# Fitting a nanobody to the strands of TusA

A surface built from β-strands poses a mixed chemical problem. On the TusA site considered here, greasy side chains lie among charged ones, and a binder must cover the former without leaving buried polar groups unpaired. The target is the tRNA 5-methylaminomethyl-2-thiouridine synthase TusA from Rickettsiella. All structures and binding effects below are predictions from modelled interfaces, not measurements.

Target sequence: MNNRSVYNIHEDCELSGNTAKNSSTKNIYRLDARRLLCPLPVIRVQERVKQLNAGDILEVVCTDKGSLSDISAWCRVHGHHLVSSHSQQREIFMTVQVGSA

Starting nanobody: QVQLVESGGSLVQPGGSLRLSCAASGRTSSNRVEGWFRQAPGKEREFVAAIMWLLDAINYADSAKGRFTLSRDNTKNTVYLQMNSLKPDDTAVYYCAANQGASLMLFLRRPDYWGQGTQVTVSS

Computed backbone of the complex, before any changes:
Amino acid sequence: MNNRSVYNIHEDCELSGNTAKNSSTKNIYRLDARRLLCPLPVIRVQERVKQLNAGDILEVVCTDKGSLSDISAWCRVHGHHLVSSHSQQREIFMTVQVGSA
Amino acid sequence: QVQLVESGGSLVQPGGSLRLSCAASGRTSSNRVEGWFRQAPGKEREFVAAIMWLLDAINYADSAKGRFTLSRDNTKNTVYLQMNSLKPDDTAVYYCAANQGASLMLFLRRPDYWGQGTQVTVSS
Repeated sequence: MNNRSVYNIHEDCELSGNTAKNSSTKNIYRLDARRLLCPLPVIRVQERVKQLNAGDILEVVCTDKGSLSDISAWCRVHGHHLVSSHSQQREIFMTVQVGSA
Repeated sequence: QVQLVESGGSLVQPGGSLRLSCAASGRTSSNRVEGWFRQAPGKEREFVAAIMWLLDAINYADSAKGRFTLSRDNTKNTVYLQMNSLKPDDTAVYYCAANQGASLMLFLRRPDYWGQGTQVTVSS
């Protein structure tokens, strides 16, 4: 009830080696999708989320404006939560919390 | 504008404990990231701990894990850093920091808002 979730931050290169071992720890992952055009950013998100557990957080950065709409819609269809989005200097940052499958 | 006011810094003995507070005011977002950095003399400012407010998700730097606990009080719009088992290496100015968006990635890169800092000194 008053429990806080502690999240570990992982860079893209670290994601492939560590997620299977830390079942008791929720994780925050980064996905760099800059300079990719639609539909590549949402495809990358989809591929990465398959490797994540419910409750994990995926922060995505992209530069293609259509990606916000694509990723938002994809999250709705698959039961994931788009927590926020923020644009800064032509980069779009999105925070996704992975839902229960 | 967001204003951040730190308090609680003082002189403590090694092994002691100290609780820092950061009260936020102004146009704060419930979807913000807020946390602490510190800067020791002659060193670069380094991350200590942060909370993603909406998600109630907390991240600690390796140097803080196990010894420091971050918590918040939504009704006071305040974040606390409980520091236990303090060591001389923890001596630094501690800064509260915040971003208005829910991106820890952006917060770690560069926070939008900073407090003035509070001095923590650990020595006998």

Numbering is sequential along each chain, rather than by an antibody scheme. The nanobody binds through its CDR2 and CDR3 loops, and target residues are always marked as such. Each round is compared with the baseline, the best design up to that point.

## The loops around target I28 and R30

Problem 1. In CDR2, L54 grazes target V83 and I58 has no lasting contact. What do L54->K and I58->T do together?

Solution. The pair is computed to be favorable and joins the baseline. K54 makes no stable contact, but in a shifted pose T58 forms backbone hydrogen bonds with target K26 and I28. N59 also bonds to the target I28 backbone, while L104 and L108 settle against target R30. Strand-like pairing probably helps, though this round cannot separate the replacements.

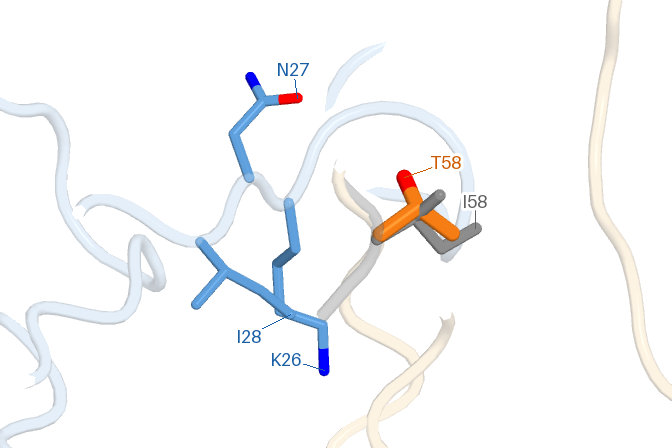
I58->T beside target K26, N27 and I28, with the old side chain gray, the new one orange and the target blue. Dashes in these pictures mark polar contacts in a single prediction; a bond that most other predictions lack is treated as absent in the text.

Problem 2. L108 in CDR3 rests on target R30. How does L108->F fare?

Solution. It is computed to be unfavorable. F108 only brushes target Y7, and the binder moves, losing the backbone bonds made by T58 and N59. The ring may fit less well than leucine.

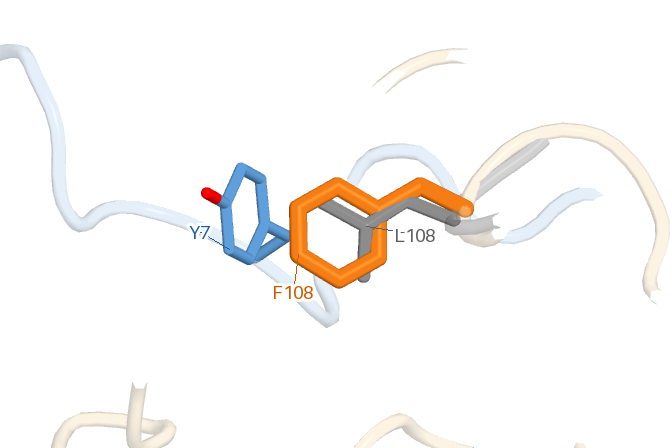
L108->F near target Y7.

Problem 3. A57 lies against target K26 and I28. What follows from A57->S?

Solution. The computed effect is strongly unfavorable, and no reliable pose emerges. The spot is probably snug and nonpolar, offering a hydroxyl no partner.

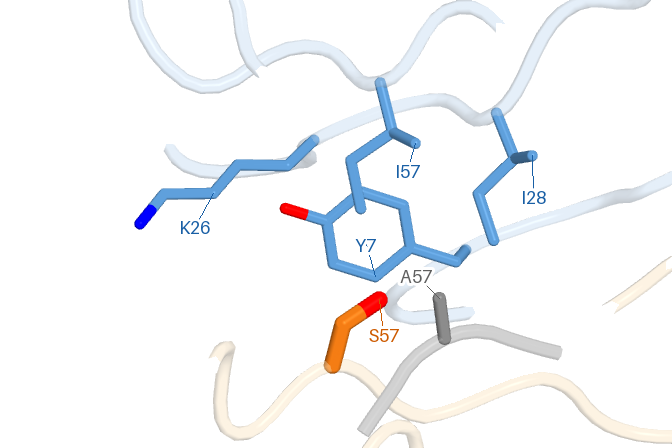
A57->S among target Y7, K26, I28 and I57.

Problem 4. D56 skims target K26, while L104 covers target I28 and R30 and bonds through its backbone to target E59. What about D56->K with L104->G?

Solution. Together they are computed to be highly unfavorable, leaving the pose uncertain. Glycine removes a hydrophobic side chain and lysine may repel target K26, so either could be responsible.

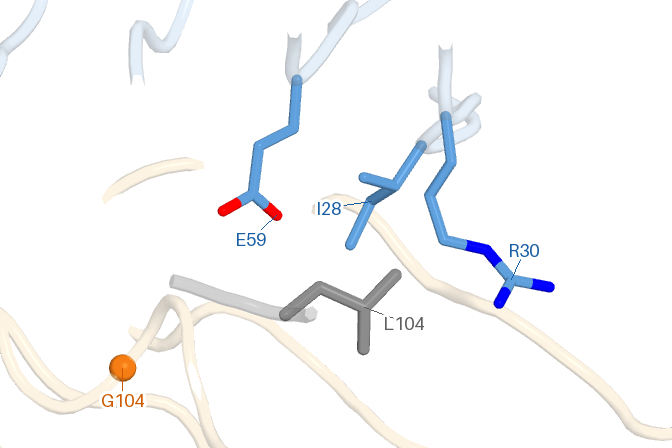
L104->G on the earlier pose, with target I28, R30 and E59.

Problem 5. L104 and L108 both lean on target R30. What happens with L104->E and L108->N?

Solution. This combination is computed to be very unfavorable, with no dependable pose. Polar groups probably cannot replace leucine packing here, even beside an arginine, but their separate effects are unknown.

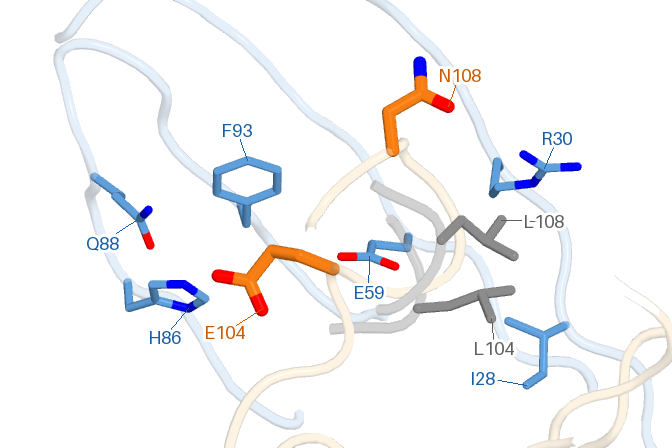
L104->E and L108->N on the earlier pose, with target I28, R30 and E59.

## CDR2 along the target strands

Problem 6. N59 touches target I28 and hydrogen-bonds to its backbone. What does N59->W do?

Solution. The replacement is computed to be unfavorable. Tryptophan spreads over target Y7, I9 and I28, but the pose changes, and M52 and A57 leave target I28. The added surface apparently fails to repay the lost bond and packing.

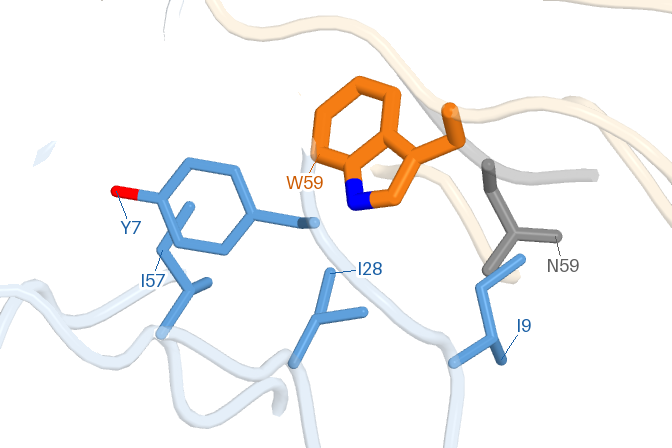
N59->W with target Y7, I9 and I28.

Problem 7. L55 contacts target I57 and V83, and its backbone bonds to target K26. How does L55->M compare?

Solution. Methionine is computed to be favorable and is kept. It preserves those contacts, while M52 gains packing against target T95 and A102 gains a backbone bond to it. A flexible, unbranched chain may let both loops seat better.

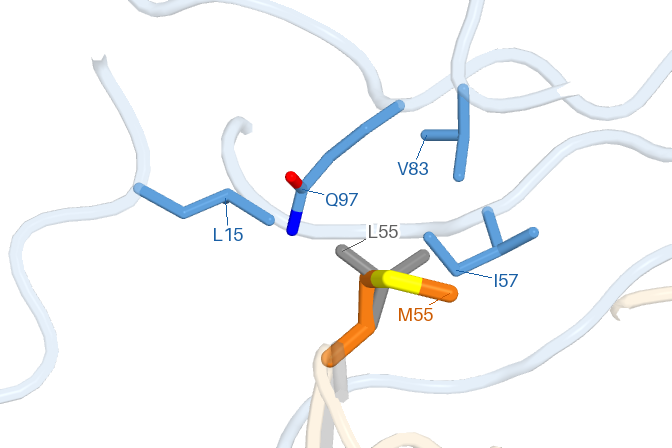
L55->M with target I57, V83 and Q97.

Problem 8. T58 pairs its backbone with target K26 and I28. What is the effect of T58->I, the starting residue?

Solution. The reversal is computed to be strongly unfavorable. The pose shifts, I58 holds no steady contact, and M52 leaves target T95. This isolates the value of threonine, which seems to support pairing where the bulkier, nonpolar isoleucine does not.

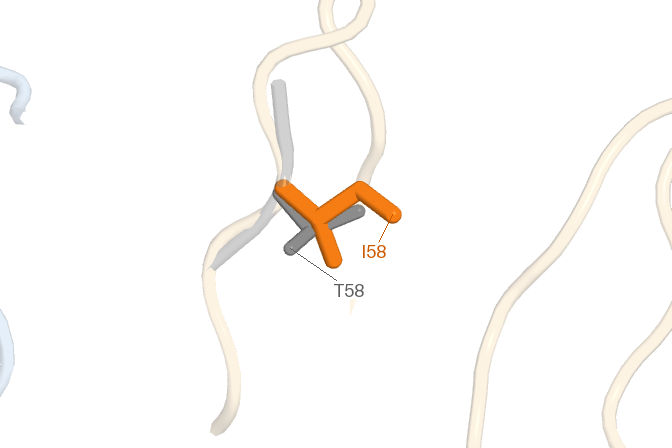
T58->I, with no target residue near enough to draw.

Problem 9. T58 meets target K26 and I28 through its backbone. What does T58->G change?

Solution. Glycine is computed to be unfavorable. The backbone bonds survive, so the contacts do not explain the loss. Threonine may hold the strand shape better than flexible glycine.

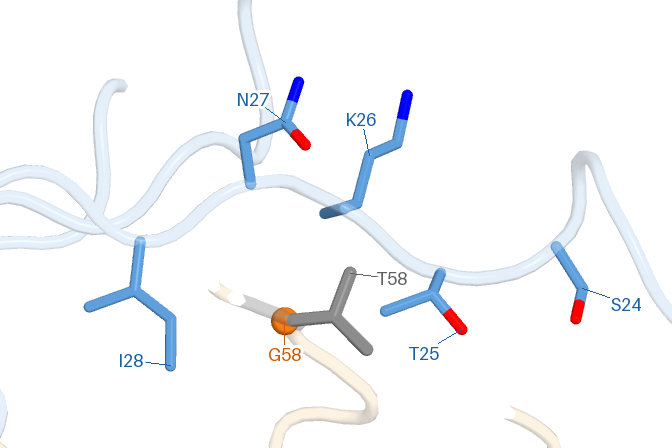
T58->G beside target K26, N27 and I28.

Problem 10. M52 sits on target I28, I57 and T95, and A57 on target K26 and I28. What comes of M52->L with A57->V?

Solution. The computed result is highly unfavorable. L52 scarcely reaches target I57, V57 meets target Y7 and I57, and T58 now pairs with target S5 and Y7 instead. Branched side chains may crowd the original arrangement, though neither is tested alone.

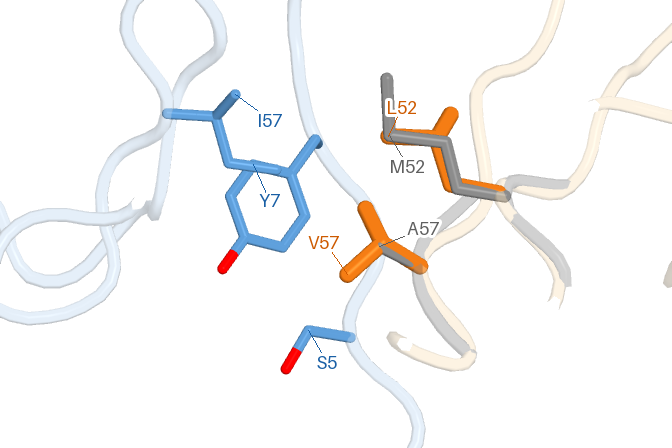
M52->L and A57->V with target S5, Y7 and I57.

## CDR3 across the sheet, with CDR2 alongside

Problem 11. A102 makes a backbone bond to target T95. What does A102->L bring?

Solution. It is computed to be favorable and enters the baseline. L102 keeps the bond and reaches target S84, although M55 loses target V83. Leucine probably fills space that alanine leaves open.

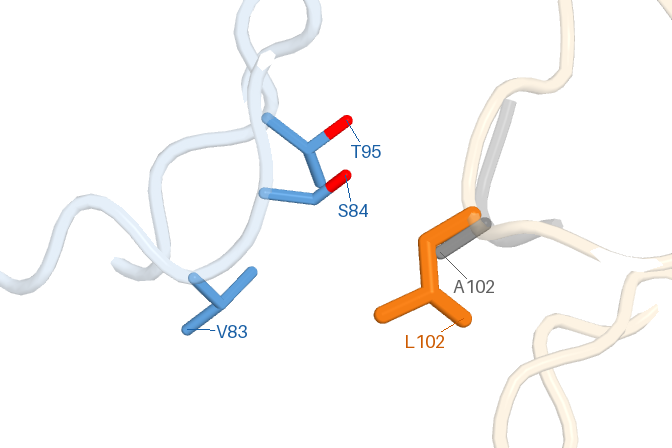
A102->L with target V83, S84 and T95.

Problem 12. S103 hydrogen-bonds to target E59, and L106 rests on target F93. How do S103->T and L106->D fare?

Solution. They are computed to be very unfavorable, and the model finds no convincing pose. A carboxylate is a poor partner for an aromatic face, but threonine's extra methyl could also contribute.

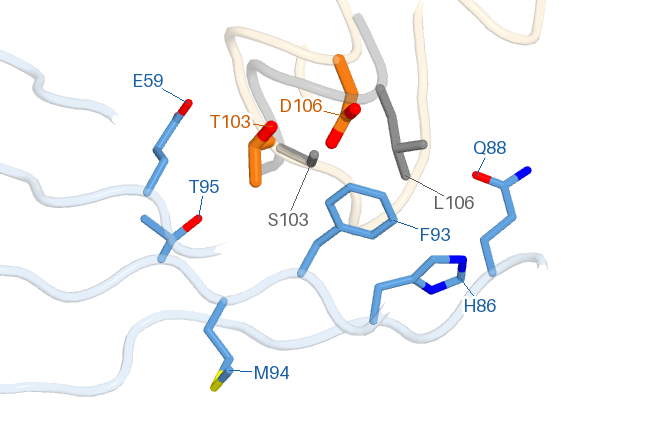
S103->T and L106->D with target E59, H86 and F93.

Problem 13. L108 still lies on target R30. What does L108->F do in the present baseline?

Solution. Here it is computed to be strongly unfavorable. The ring does contact target R30, so the contacts leave the size of the penalty unexplained.

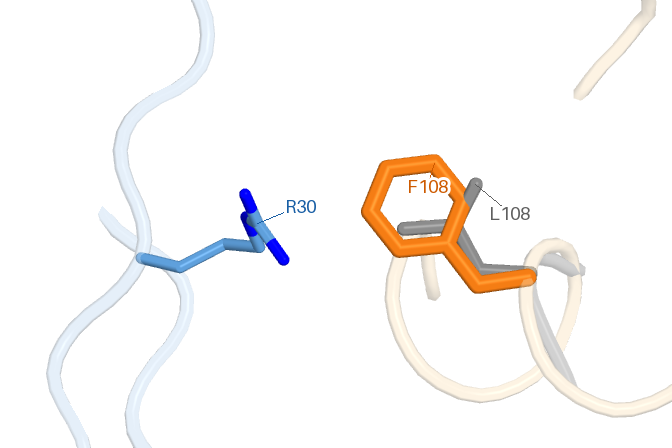
L108->F beside target R30.

Problem 14. N59 both touches and bonds to target I28. What about N59->F?

Solution. A large unfavorable effect is computed. Phenylalanine covers target Y7, I9 and I28, but the binder shifts and M52 loses target I28, I57 and T95. As with tryptophan, a ring seems to sacrifice the hydrogen bond and displace its neighbors.

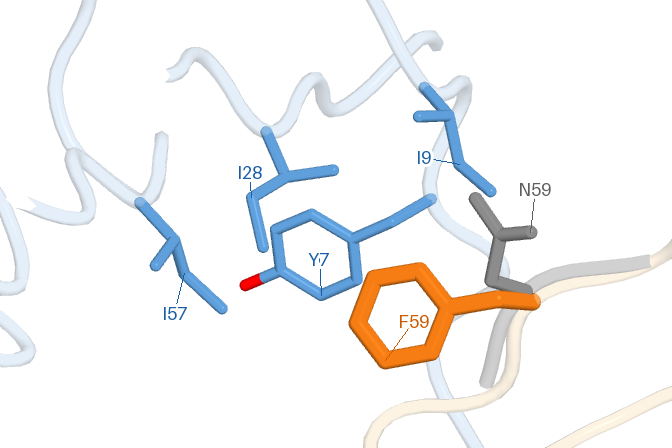
N59->F with target Y7, I9 and I28.

Problem 15. S103 offers its hydroxyl to target E59. What results from S103->N?

Solution. Asparagine is computed to be unfavorable. In an altered pose it touches target F93 and lacks the bond to target E59. Serine's short reach probably suits that carboxylate better.

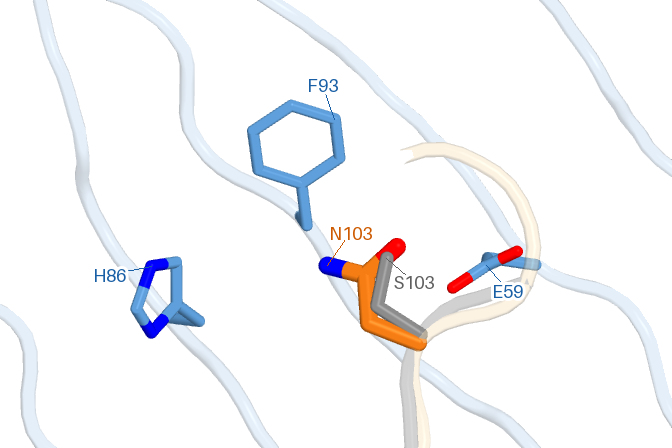
S103->N with target E59, H86 and F93.

Problem 16. L108 packs against target R30. How does L108->R behave?

Solution. The computed effect is unfavorable. The pose moves and R108 lies close to target R30, likely exchanging nonpolar contact for charge repulsion.

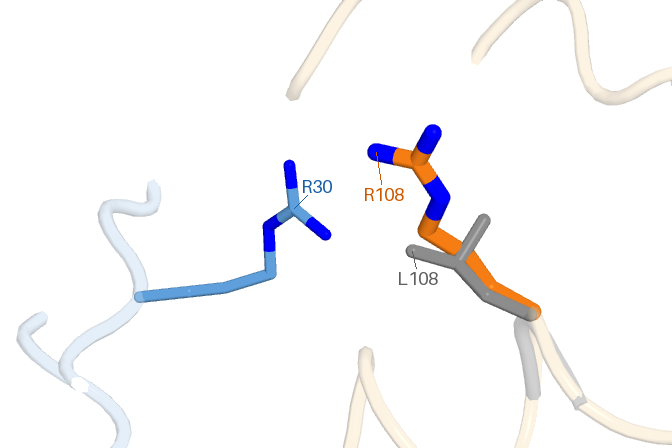
L108->R beside target R30.

Problem 17. A57 touches target K26 and I28, and L106 touches target F93. What do A57->D and L106->H do?

Solution. The pair is computed to be highly unfavorable, yielding no trustworthy pose. Both put polar groups into nonpolar contacts. The serine result suggests aspartate alone could be costly, but the blame cannot be divided.

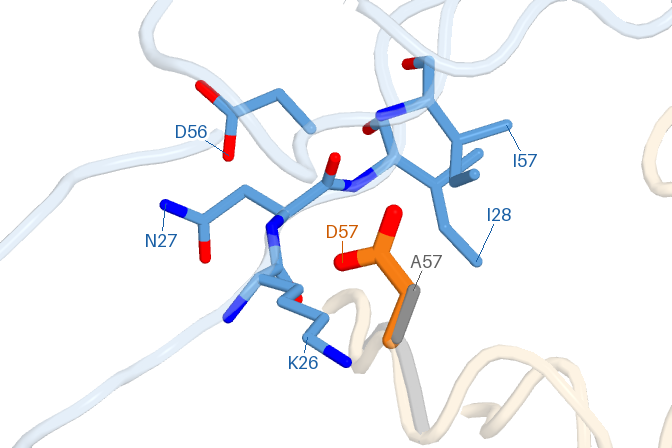
A57->D on the earlier pose, with target K26, I28 and I57.

Problem 18. L106 sits against target F93. What happens with L106->Y?

Solution. Tyrosine is computed to be strongly unfavorable. It keeps target F93 and adds packing and hydrogen bonds with target H86 and Q88. However, M55 loses its bond to target K26 and M105 leaves target V60. The larger side chain may disturb how both loops sit.

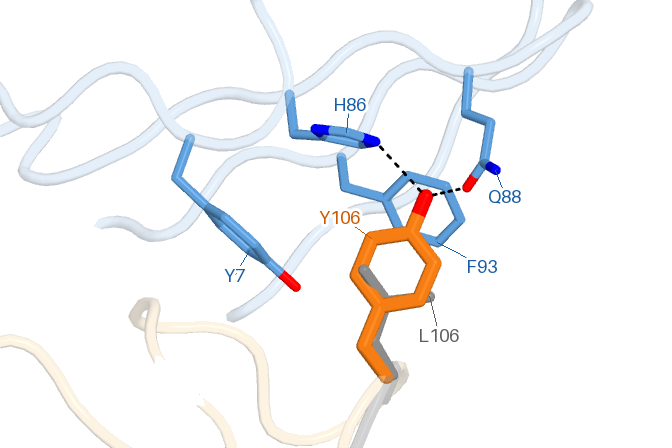
L106->Y with target H86, Q88 and F93.

Problem 19. L108 contacts target R30. R109 forms a salt bridge with target E91 and lies on target F93, near positively charged target R34. What follows from L108->E with R109->E?

Solution. The combined effect is computed to be very unfavorable. E108 makes a salt bridge with target R30, but E109 gives up target E91 and hardly meets target F93. The pose shifts and T58 loses its pairing. The new bridge apparently cannot offset these losses, and neither replacement is isolated.

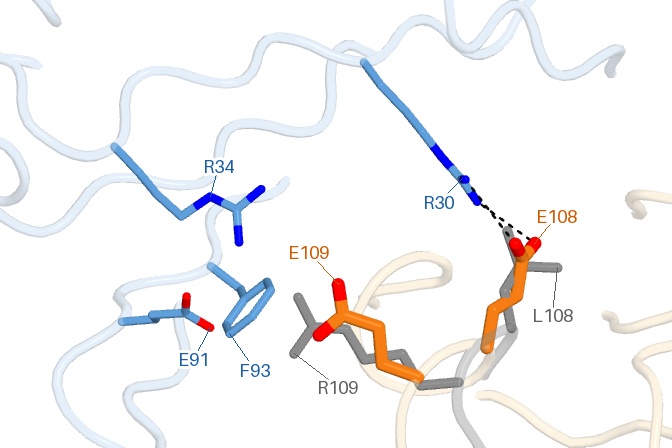
L108->E and R109->E with target R30, R34, E91 and F93.

## What this target wants

The best design is the baseline from round 11, carrying L54->K, L55->M, I58->T and A102->L. It is computed to be far more favorable than the start, and its interface is modelled with confidence.

Final nanobody: QVQLVESGGSLVQPGGSLRLSCAASGRTSSNRVEGWFRQAPGKEREFVAAIMWKMDATNYADSAKGRFTLSRDNTKNTVYLQMNSLKPDDTAVYYCAANQGLSLMLFLRRPDYWGQGTQVTVSS

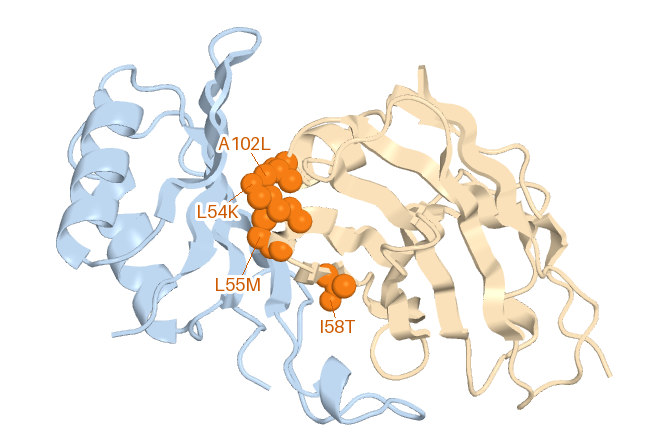
The final complex, with the target pale blue, the binder pale orange and the changed side chains as orange spheres.

In CDR2, the predictions favor backbone pairing with target K26 and I28, supported by threonine at 58, a tiny nonpolar alanine at 57 and hydrogen-bonding asparagine at 59. Flexible methionines at 52 and 55 cover target I57.

In CDR3, they favor leucine at 102 beside target S84 and serine at 103 bonded to target E59. L104, M105, L106 and L108 provide nonpolar cover across target I28, R30 and F93, and R109 pairs with target E91.

The predictions argue against aromatic rings at binder positions 59, 106 and 108, polar groups in the nonpolar contacts, and added positive charge beside target R30. A new contact appears worthwhile only when the backbone pairing and neighboring packing largely survive.